Scientist: The target is COP9 signalosome complex subunit 7a from Neoptera, possibly just one domain of it.

Target sequence: MTNMKDSATTTASSSSNPLEQFVLLAKSAKGAAAMELIRQVLSAPGVHVFGELLDMPNIKELENGPNINYYRTLKLFAYGTYRQYLENKDQLLELSIAEKKKLQHLTIVTLATKLKVRFL

Starting nanobody sequence: QVQLVESGGGSVQAGGSLRLSCAASGSISGILVMGWYRQAPGKQRELVAAIALLGNTKYADFVKGRFTISRDNAKNTVYLQMNSLKPEDTAVYYCKAGLFSYGSGELLGDYWGQGTQVTVSS

Folding the sequences together gives this model.
């Protein structure tokens, strides 16, 4: 009867937590759906699950296709800086004002962390 | 089958407020984005506001801080709080939802409500 994991875990998926719902969607998303979810996470306030998304097989598939700019931009948010965005714009998604501000804030934290480590 | 049911439209004087609601019902997969479009007579349908699953929002330039979109993911409902209404806001307002299939991993396309009339008199 219950040959679908989603139906077997309906109670768990009934969680109202938007991040939990997003992660569930991301695990199954392909093609255009995966690209949409990446766009949402880049601009979402207070959301930082970039590395987790990069490790999902369906997200990694974008690296081997015509939509690699989505994958590259997600990787930039996970591990890169705003300077790297400016240097590589033609290989990345065009960022909105909100997405640029988020990346700039992420960069400030990264640089502050590196500076702190240098003085220890 | 997915149905979008709008409510909260009506007539109001300039400067007034209205709150639109749109509830999605039926066989709900995943809802990636919900939002509001409007169409005045003789004009093309245009985006008013949209909100994604994680709460990120987009507003048309003409909104200028007067409208606020929000969503209740547990109820699959989107709201549009419209303040400082102007006669130029008179239009039919349509709810839109972009859906996702967990089974196929693909987008199911966009679903539209039947629209609700908003009339702002000077």
């Amino acid at each position: 009867m219950t040959n679908m994991k989603d139906s077997a875990t309906t109670t768990a998926s009934s969680s109202s937590n938007p991040l939990e719902q997003f992660v569930l969607l991301a695990k199954s998303a392909k093609g255009a759906a995966a690209m949409e979810l990446i766009r949402q996470v880049l601009s979402a306030p207070g959301v930082h699950v970039f590395g987790e998304l990069l490790d999902m097989p369906n997200i990694k598939e974008l690296e081997n296709g015509p939509n690699i700019n989505y994958y590259r931009t997600l990787k930039l948010f996970a591990y890169g800086t705003y300077r790297q965005y400016l240097e590589n714009k033609d290989q990345l998604l065009e960022l909105s004002i909100a997405e640029k501000k988020k990346l700039q804030h992420l960069t400030i934290v990264t640089l502050a962390t590196k500076l702190k480590v240098r003085f220890l | 089958q997915v149905q979008l049911v709008e409510s909260g439209g009506g007539s109001v004087q300039a400067g007034g407020s209205l709150r639109l609601s749109c509830a999605a019902s039926g066989s709900i997969s995943g809802i990636l984005v919900m939002g509001w479009y409007r169409q005045a007579p003789g004009k093309q349908r245009e985006l008013v506001a949209a909100i994604a699953l994680l709460g990120n929002t987009k507003y048309a330039d003409f909104v200028k801080g007067r409208f606020t979109i929000s969503r209740d993911n547990a109820k699959n409902t989107v709201y549009l709080q419209m303040n400082s209404l102007k006669p130029e806001d008179t239009a039919v307002y349509y709810c839109k939802a972009g859906l996702f299939s967990y089974g196929s991993g693909e987008l199911l396309g966009d679903y539209w409500g039947q629209g609700t009339q908003v009339t702002v008199s000077s």

Colleague: All the structures and changes in binding we discuss are computed predictions, not measurements.

Scientist: Numbering sequentially along each chain, what does the replacement L54P do to the nanobody?

Colleague: It ranks far lower. Leu54 in CDR2 nestles among the target's Leu19, Phe22, Val41, Ala44 and Val47, while the proline variant has no reliable docked position. Proline probably reaches less of this hydrophobic patch and constrains the loop. We keep the starting design.

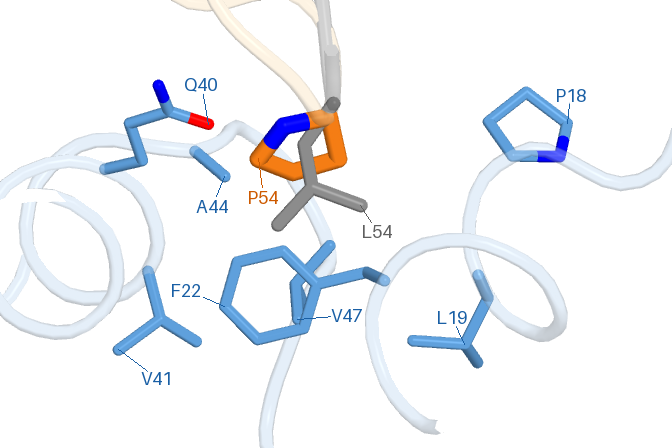
L54P overlaid on the earlier pose near target Leu19, Phe22 and Val41, with the old side chain gray, the new one orange and target residues blue. Dashes in these pictures mark polar contacts in a single prediction; the description keeps to bonds found in a majority of the models.

Scientist: What about G105A with L107S, in CDR3?

Colleague: Computed binding goes down sharply. Gly105 makes a backbone-to-backbone hydrogen bond with target Lys30, and Leu107 rests on target Ala32 and Ala33. The variant cannot be placed with confidence. Either lost flexibility or lost hydrophobic surface could be responsible, and both replacements are dropped.

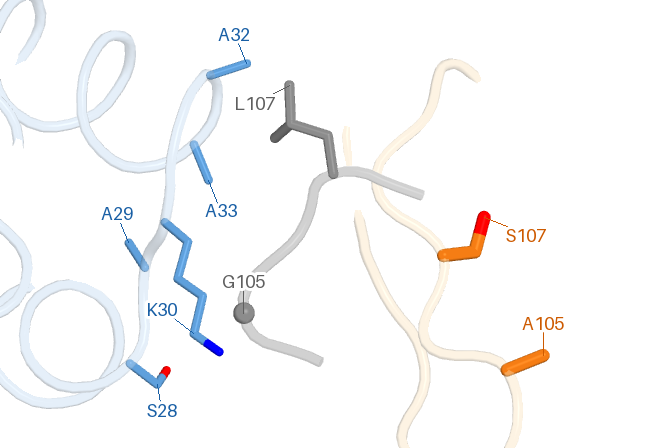
G105A and L107S overlaid on the earlier pose, near target Lys30, Ala32 and Ala33.

Scientist: And V33T, in CDR1?

Colleague: That ranks higher and becomes the working design. Val33 only grazes target Gln40, whereas Thr33 hydrogen-bonds to it, although the binder's Leu32 loses its backbone bond to that glutamine. Threonine keeps valine's branched shape and adds a hydroxyl, which plausibly suits the polar amide better.

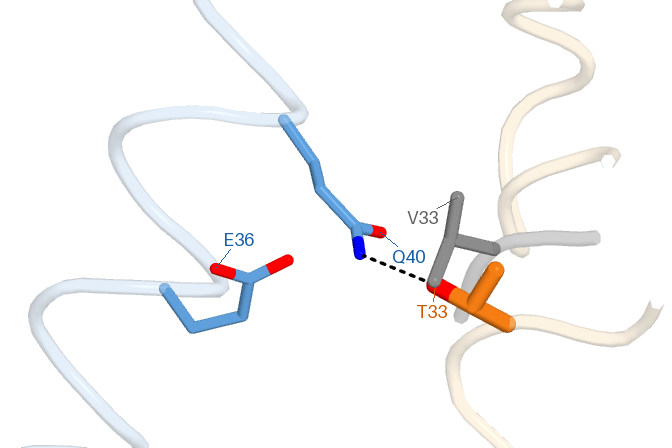
V33T beside target Glu36 and Gln40.

Scientist: How do L53P and G105Q fare together?

Colleague: Predicted affinity is much lower, so neither stays. Leu53 in CDR2 lies against the target's Gln21, Phe22 and Leu25, and Gly105 bonds to its Lys30. No dependable pose remains. Both replacements restrict the backbone, but this round cannot separate their effects.

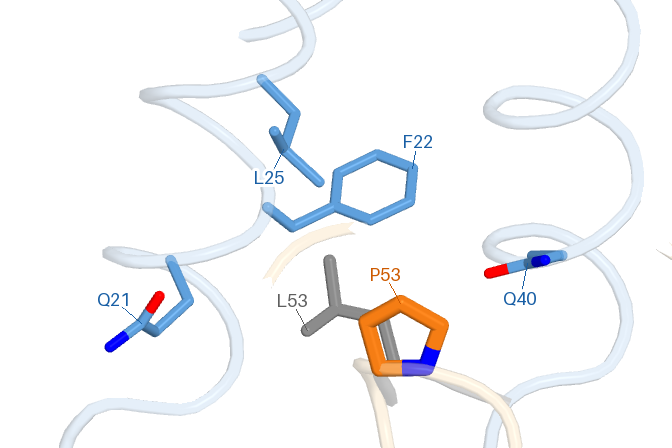
L53P overlaid on the earlier pose, near target Gln21, Phe22 and Leu25.

Scientist: What happens with S101D and S104R, both in CDR3?

Colleague: The ranking is about the same. Position 101 has no lasting target contact as serine or aspartate, and Arg104 merely brushes target Lys30, as Ser104 does. Neither new charge finds a partner on the target, and the working design keeps both serines.

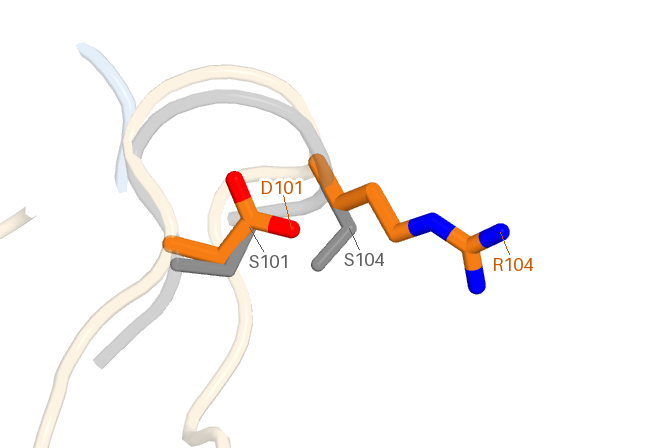
S101D and S104R, with no target residue near enough to draw.

Scientist: And S104N?

Colleague: It is computed to be strongly unfavorable and is set aside. The serine's light touch on target Lys30 gives way to an uncertain pose. So faint a contact doesn't explain this, especially as arginine is tolerated here alongside Asp101.

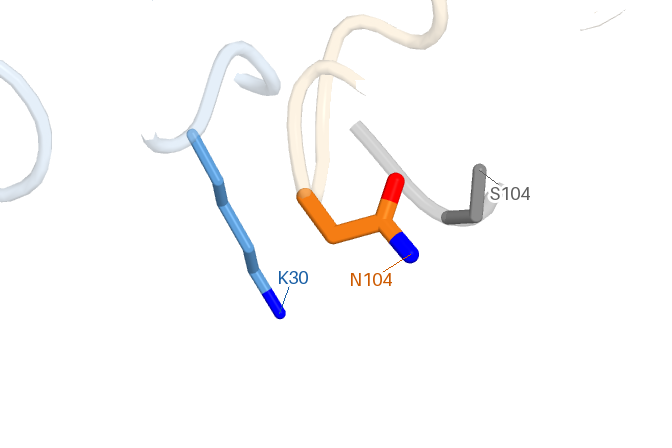
S104N overlaid on the earlier pose, near target Lys30.

Scientist: The next round pairs I28V in CDR1 with Y102L in CDR3.

Colleague: Computed binding goes up, and both enter the working design. Neither isoleucine nor valine at 28 holds a target contact. Tyr102 presses against target Leu25, while Leu102 only skims Leu25 and Ser28. In CDR2, Leu53 gains a backbone hydrogen bond to target Gln40 and leaves Gln21, and Asn56 loses its hydrogen bonds to the target's Gln40 backbone and Ser43. The binder may settle differently, but neither replacement can be credited alone.

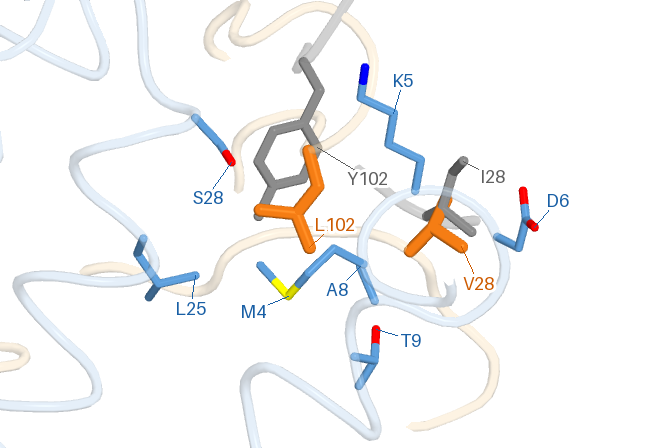
I28V and Y102L, with target residues including Met4, Lys5, Leu25 and Ser28.

Scientist: What does V28H do?

Colleague: Predicted affinity is essentially unchanged. Histidine is larger and more polar than valine, but it makes no consistent contact with the target either. Val28 stays.

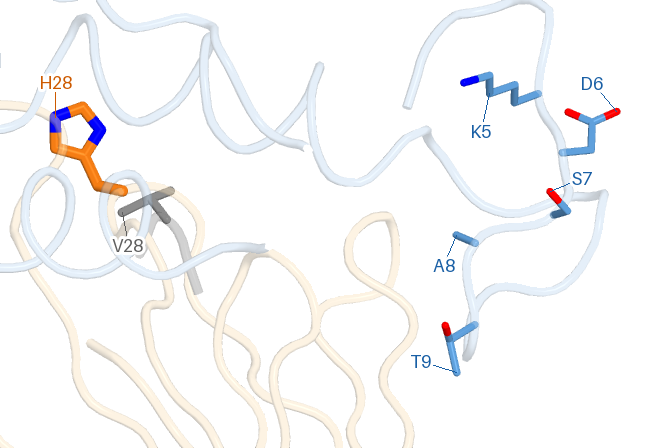
V28H near the target stretch from Lys5 to Thr9.

Scientist: And V28S?

Colleague: It ranks about level with the working design, which keeps valine. Serine also forms no stable target contact, so position 28 seems to care little about size or polarity.

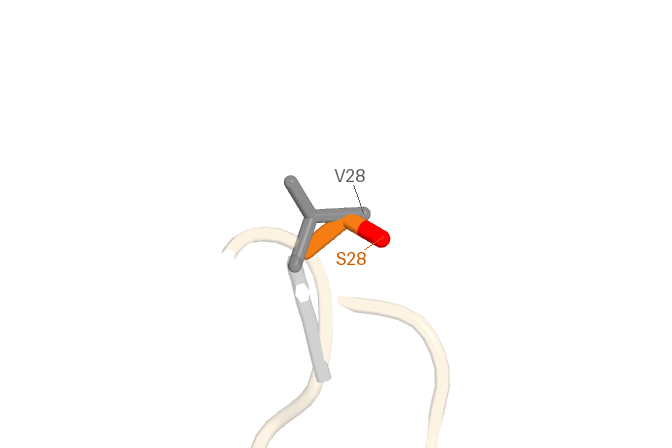
V28S with the earlier binder overlaid on the new pose, and no target residue near enough to draw.

Scientist: How about I31S, further along CDR1?

Colleague: That ranks far lower and is discarded. Ile31 makes only glancing contact with target Leu25, yet with serine the binder's placement is unresolved. The contact alone doesn't account for that. Perhaps the hydrophobic side chain supports the binder's own loops.

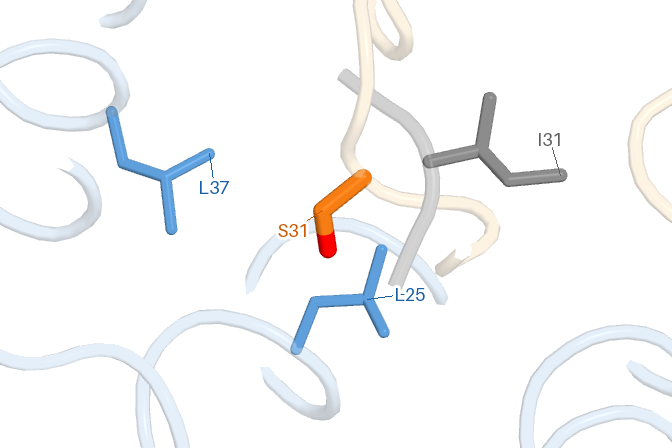
I31S overlaid on the earlier pose, near target Leu25 and Leu37.

Scientist: What comes of F100Y, in CDR3?

Colleague: Predicted affinity is lower, so Phe100 remains. Its ring sits against the target's Leu25, Ser28, Ala29 and Ala33. Tyrosine keeps the alanine contacts and hydrogen-bonds to the Leu25 backbone, but no longer packs against Leu25 or Ser28. The new bond apparently fails to repay the lost packing and the cost of taking a hydroxyl out of water.

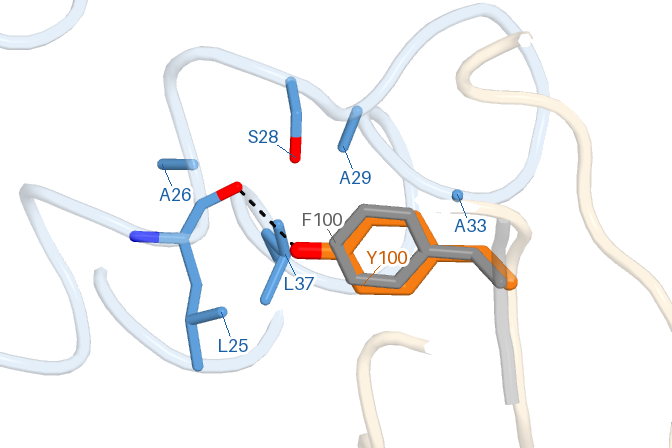
F100Y among target Leu25, Ser28, Ala29 and Ala33.

Scientist: And A52E, in CDR2?

Colleague: It is computed to be favorable and joins the working design. Ala52 simply leans on target Gln40. Glutamate keeps that contact and reaches target Arg39 to form a salt bridge. It also comes close to the target's negatively charged Glu36, but the attraction seems to outweigh the repulsion.

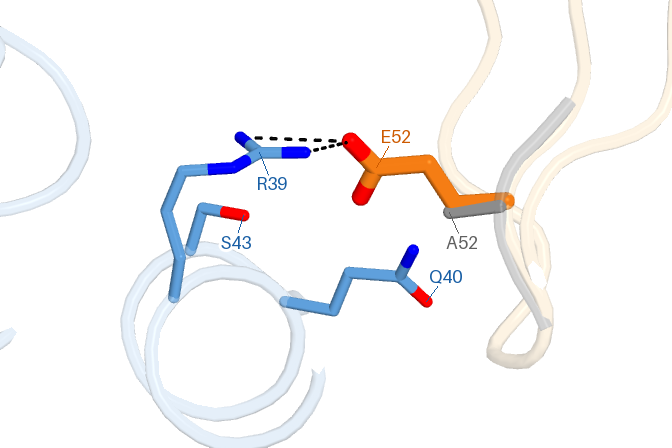
A52E beside target Arg39, Gln40 and Ser43.

Scientist: What if N56P in CDR2 is combined with S104N?

Colleague: Computed binding goes down steeply, and we keep neither. Asn56 and Ser104 just brush the target's Ser43 and Lys30, respectively, and the variant has no trustworthy pose. S104N is already very unfavorable alone, so we learn little about the proline.

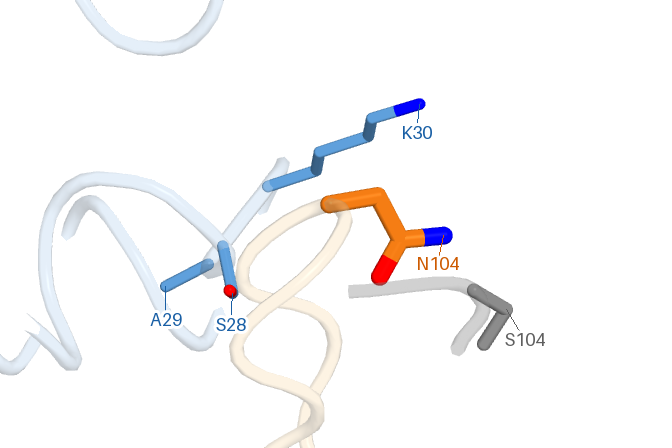
S104N overlaid on the earlier pose, near target Ser28, Ala29 and Lys30.

Scientist: How does L54F with F100S turn out?

Colleague: The pair ranks much lower and is not kept. Leu54 fills the target patch around Leu19, Phe22 and Val41, and Phe100 covers the one around Leu25 and Ala29. With both replaced, the docking is uncertain. Phenylalanine might crowd the former, or serine leave the latter uncovered, but we can't apportion the loss.

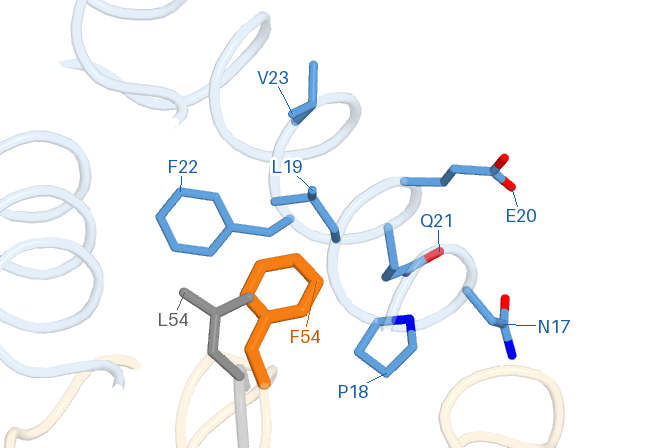
L54F overlaid on the earlier pose, near target Pro18, Leu19 and Phe22.

Scientist: And G105Q by itself?

Colleague: Predicted affinity is far lower, so glycine stays. Its backbone bonds to that of target Lys30, while glutamine gives no convincing pose. This close approach may need glycine's small size or unusual backbone angles, which would also fit the earlier pairs containing Ala105 or Gln105.

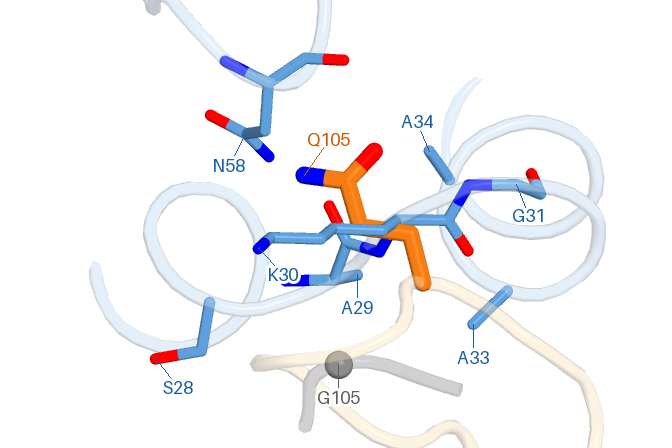
G105Q overlaid on the earlier pose, near target Ala29, Lys30 and Gly31.

Scientist: What about N56Q together with L107D?

Colleague: They are computed to be highly unfavorable, and both are dropped. Asn56 grazes target Ser43 and Leu107 covers target Ala32 and Ala33, but the variant has no reliable placement. A charge against those nonpolar alanines is a plausible cause, though neither replacement is tested alone.

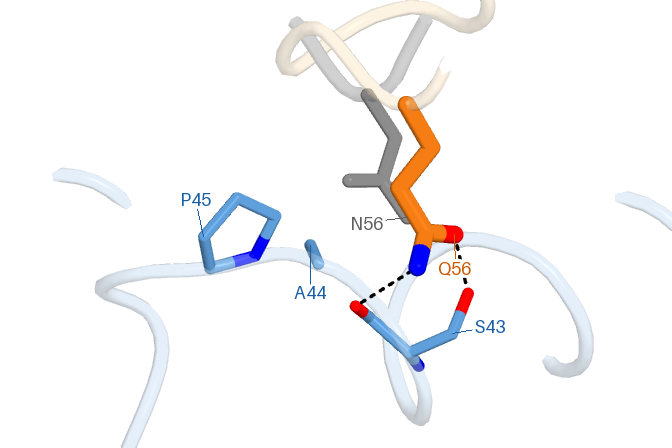
N56Q near target Ser43, Ala44 and Pro45.

Scientist: What does S104D do?

Colleague: Computed binding goes down a long way, so serine stays. Aspartate touches target Lys30 as lightly as serine does, with no salt bridge. The binder's Leu102 now packs against target Leu25, but its Leu53 loses both Leu25 and the backbone bond to Gln40, and its Phe100 loses target Ser28. The effect appears indirect, perhaps through loop shape, and it is unclear why arginine is tolerated when aspartate and asparagine are not.

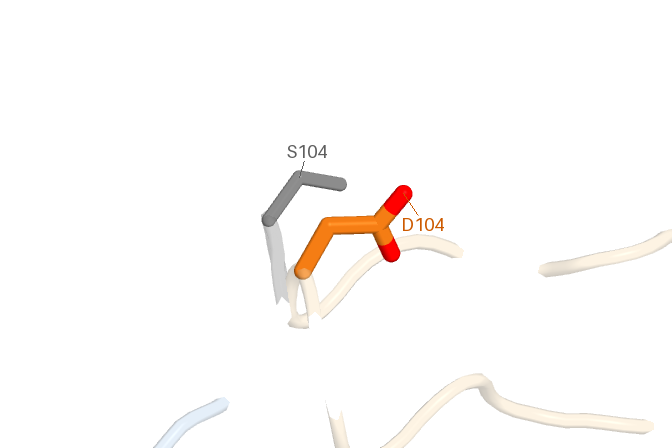
S104D, with no target residue near enough to draw.

Scientist: And L53D?

Colleague: It ranks far lower and is left out. Leu53 lies on the target's Phe22 and Leu25, with its backbone bonded to Gln40, whereas the aspartate variant cannot be confidently docked. It likely loses hydrophobic packing and brings a charge to a surface that cannot compensate for it.

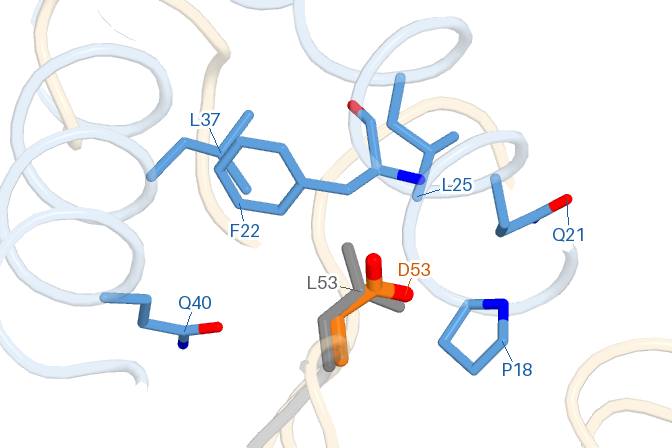
L53D overlaid on the earlier pose, near target Phe22, Leu25 and Gln40.

Scientist: Which design comes out best overall?

Colleague: The one carrying V33T, I28V, Y102L and A52E. It ranks far higher than the start, and its interface is predicted with confidence.

Its sequence is: QVQLVESGGGSVQAGGSLRLSCAASGSVSGILTMGWYRQAPGKQRELVAAIELLGNTKYADFVKGRFTISRDNAKNTVYLQMNSLKPEDTAVYYCKAGLFSLGSGELLGDYWGQGTQVTVSS

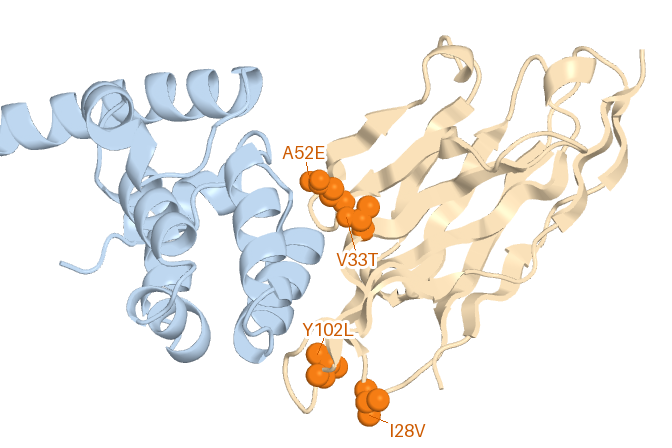
The final complex, with the target pale blue, the binder pale orange and side chains that differ from the start as orange spheres.

Scientist: So what does this target want from a binder?

Colleague: The predictions favor hydrophobic side chains against its largely nonpolar helical surface. The binder's Leu54 fills the patch around target Leu19, Phe22 and Val41, Leu53 covers Phe22 and Leu25, Phe100 spans Leu25 to Ala33, and Leu107 rests on Ala32 and Ala33. The binder's Leu32 adds packing against target Glu36 and Leu37.

They also favor well-placed polar groups: a threonine hydroxyl at binder position 33 for target Gln40, a glutamate at 52 for target Arg39, and glycine at 105 for the backbone bond to target Lys30. Leu102 is favored in combination with Val28, a position that also accepts histidine or serine.

They argue against proline at binder position 54, aspartate at 53, tyrosine at 100 and glutamine at 105, and less certainly against polar residues at 107. Even light contacts call for care, since serine at 31 and asparagine or aspartate at 104 all bring large predicted losses in binding.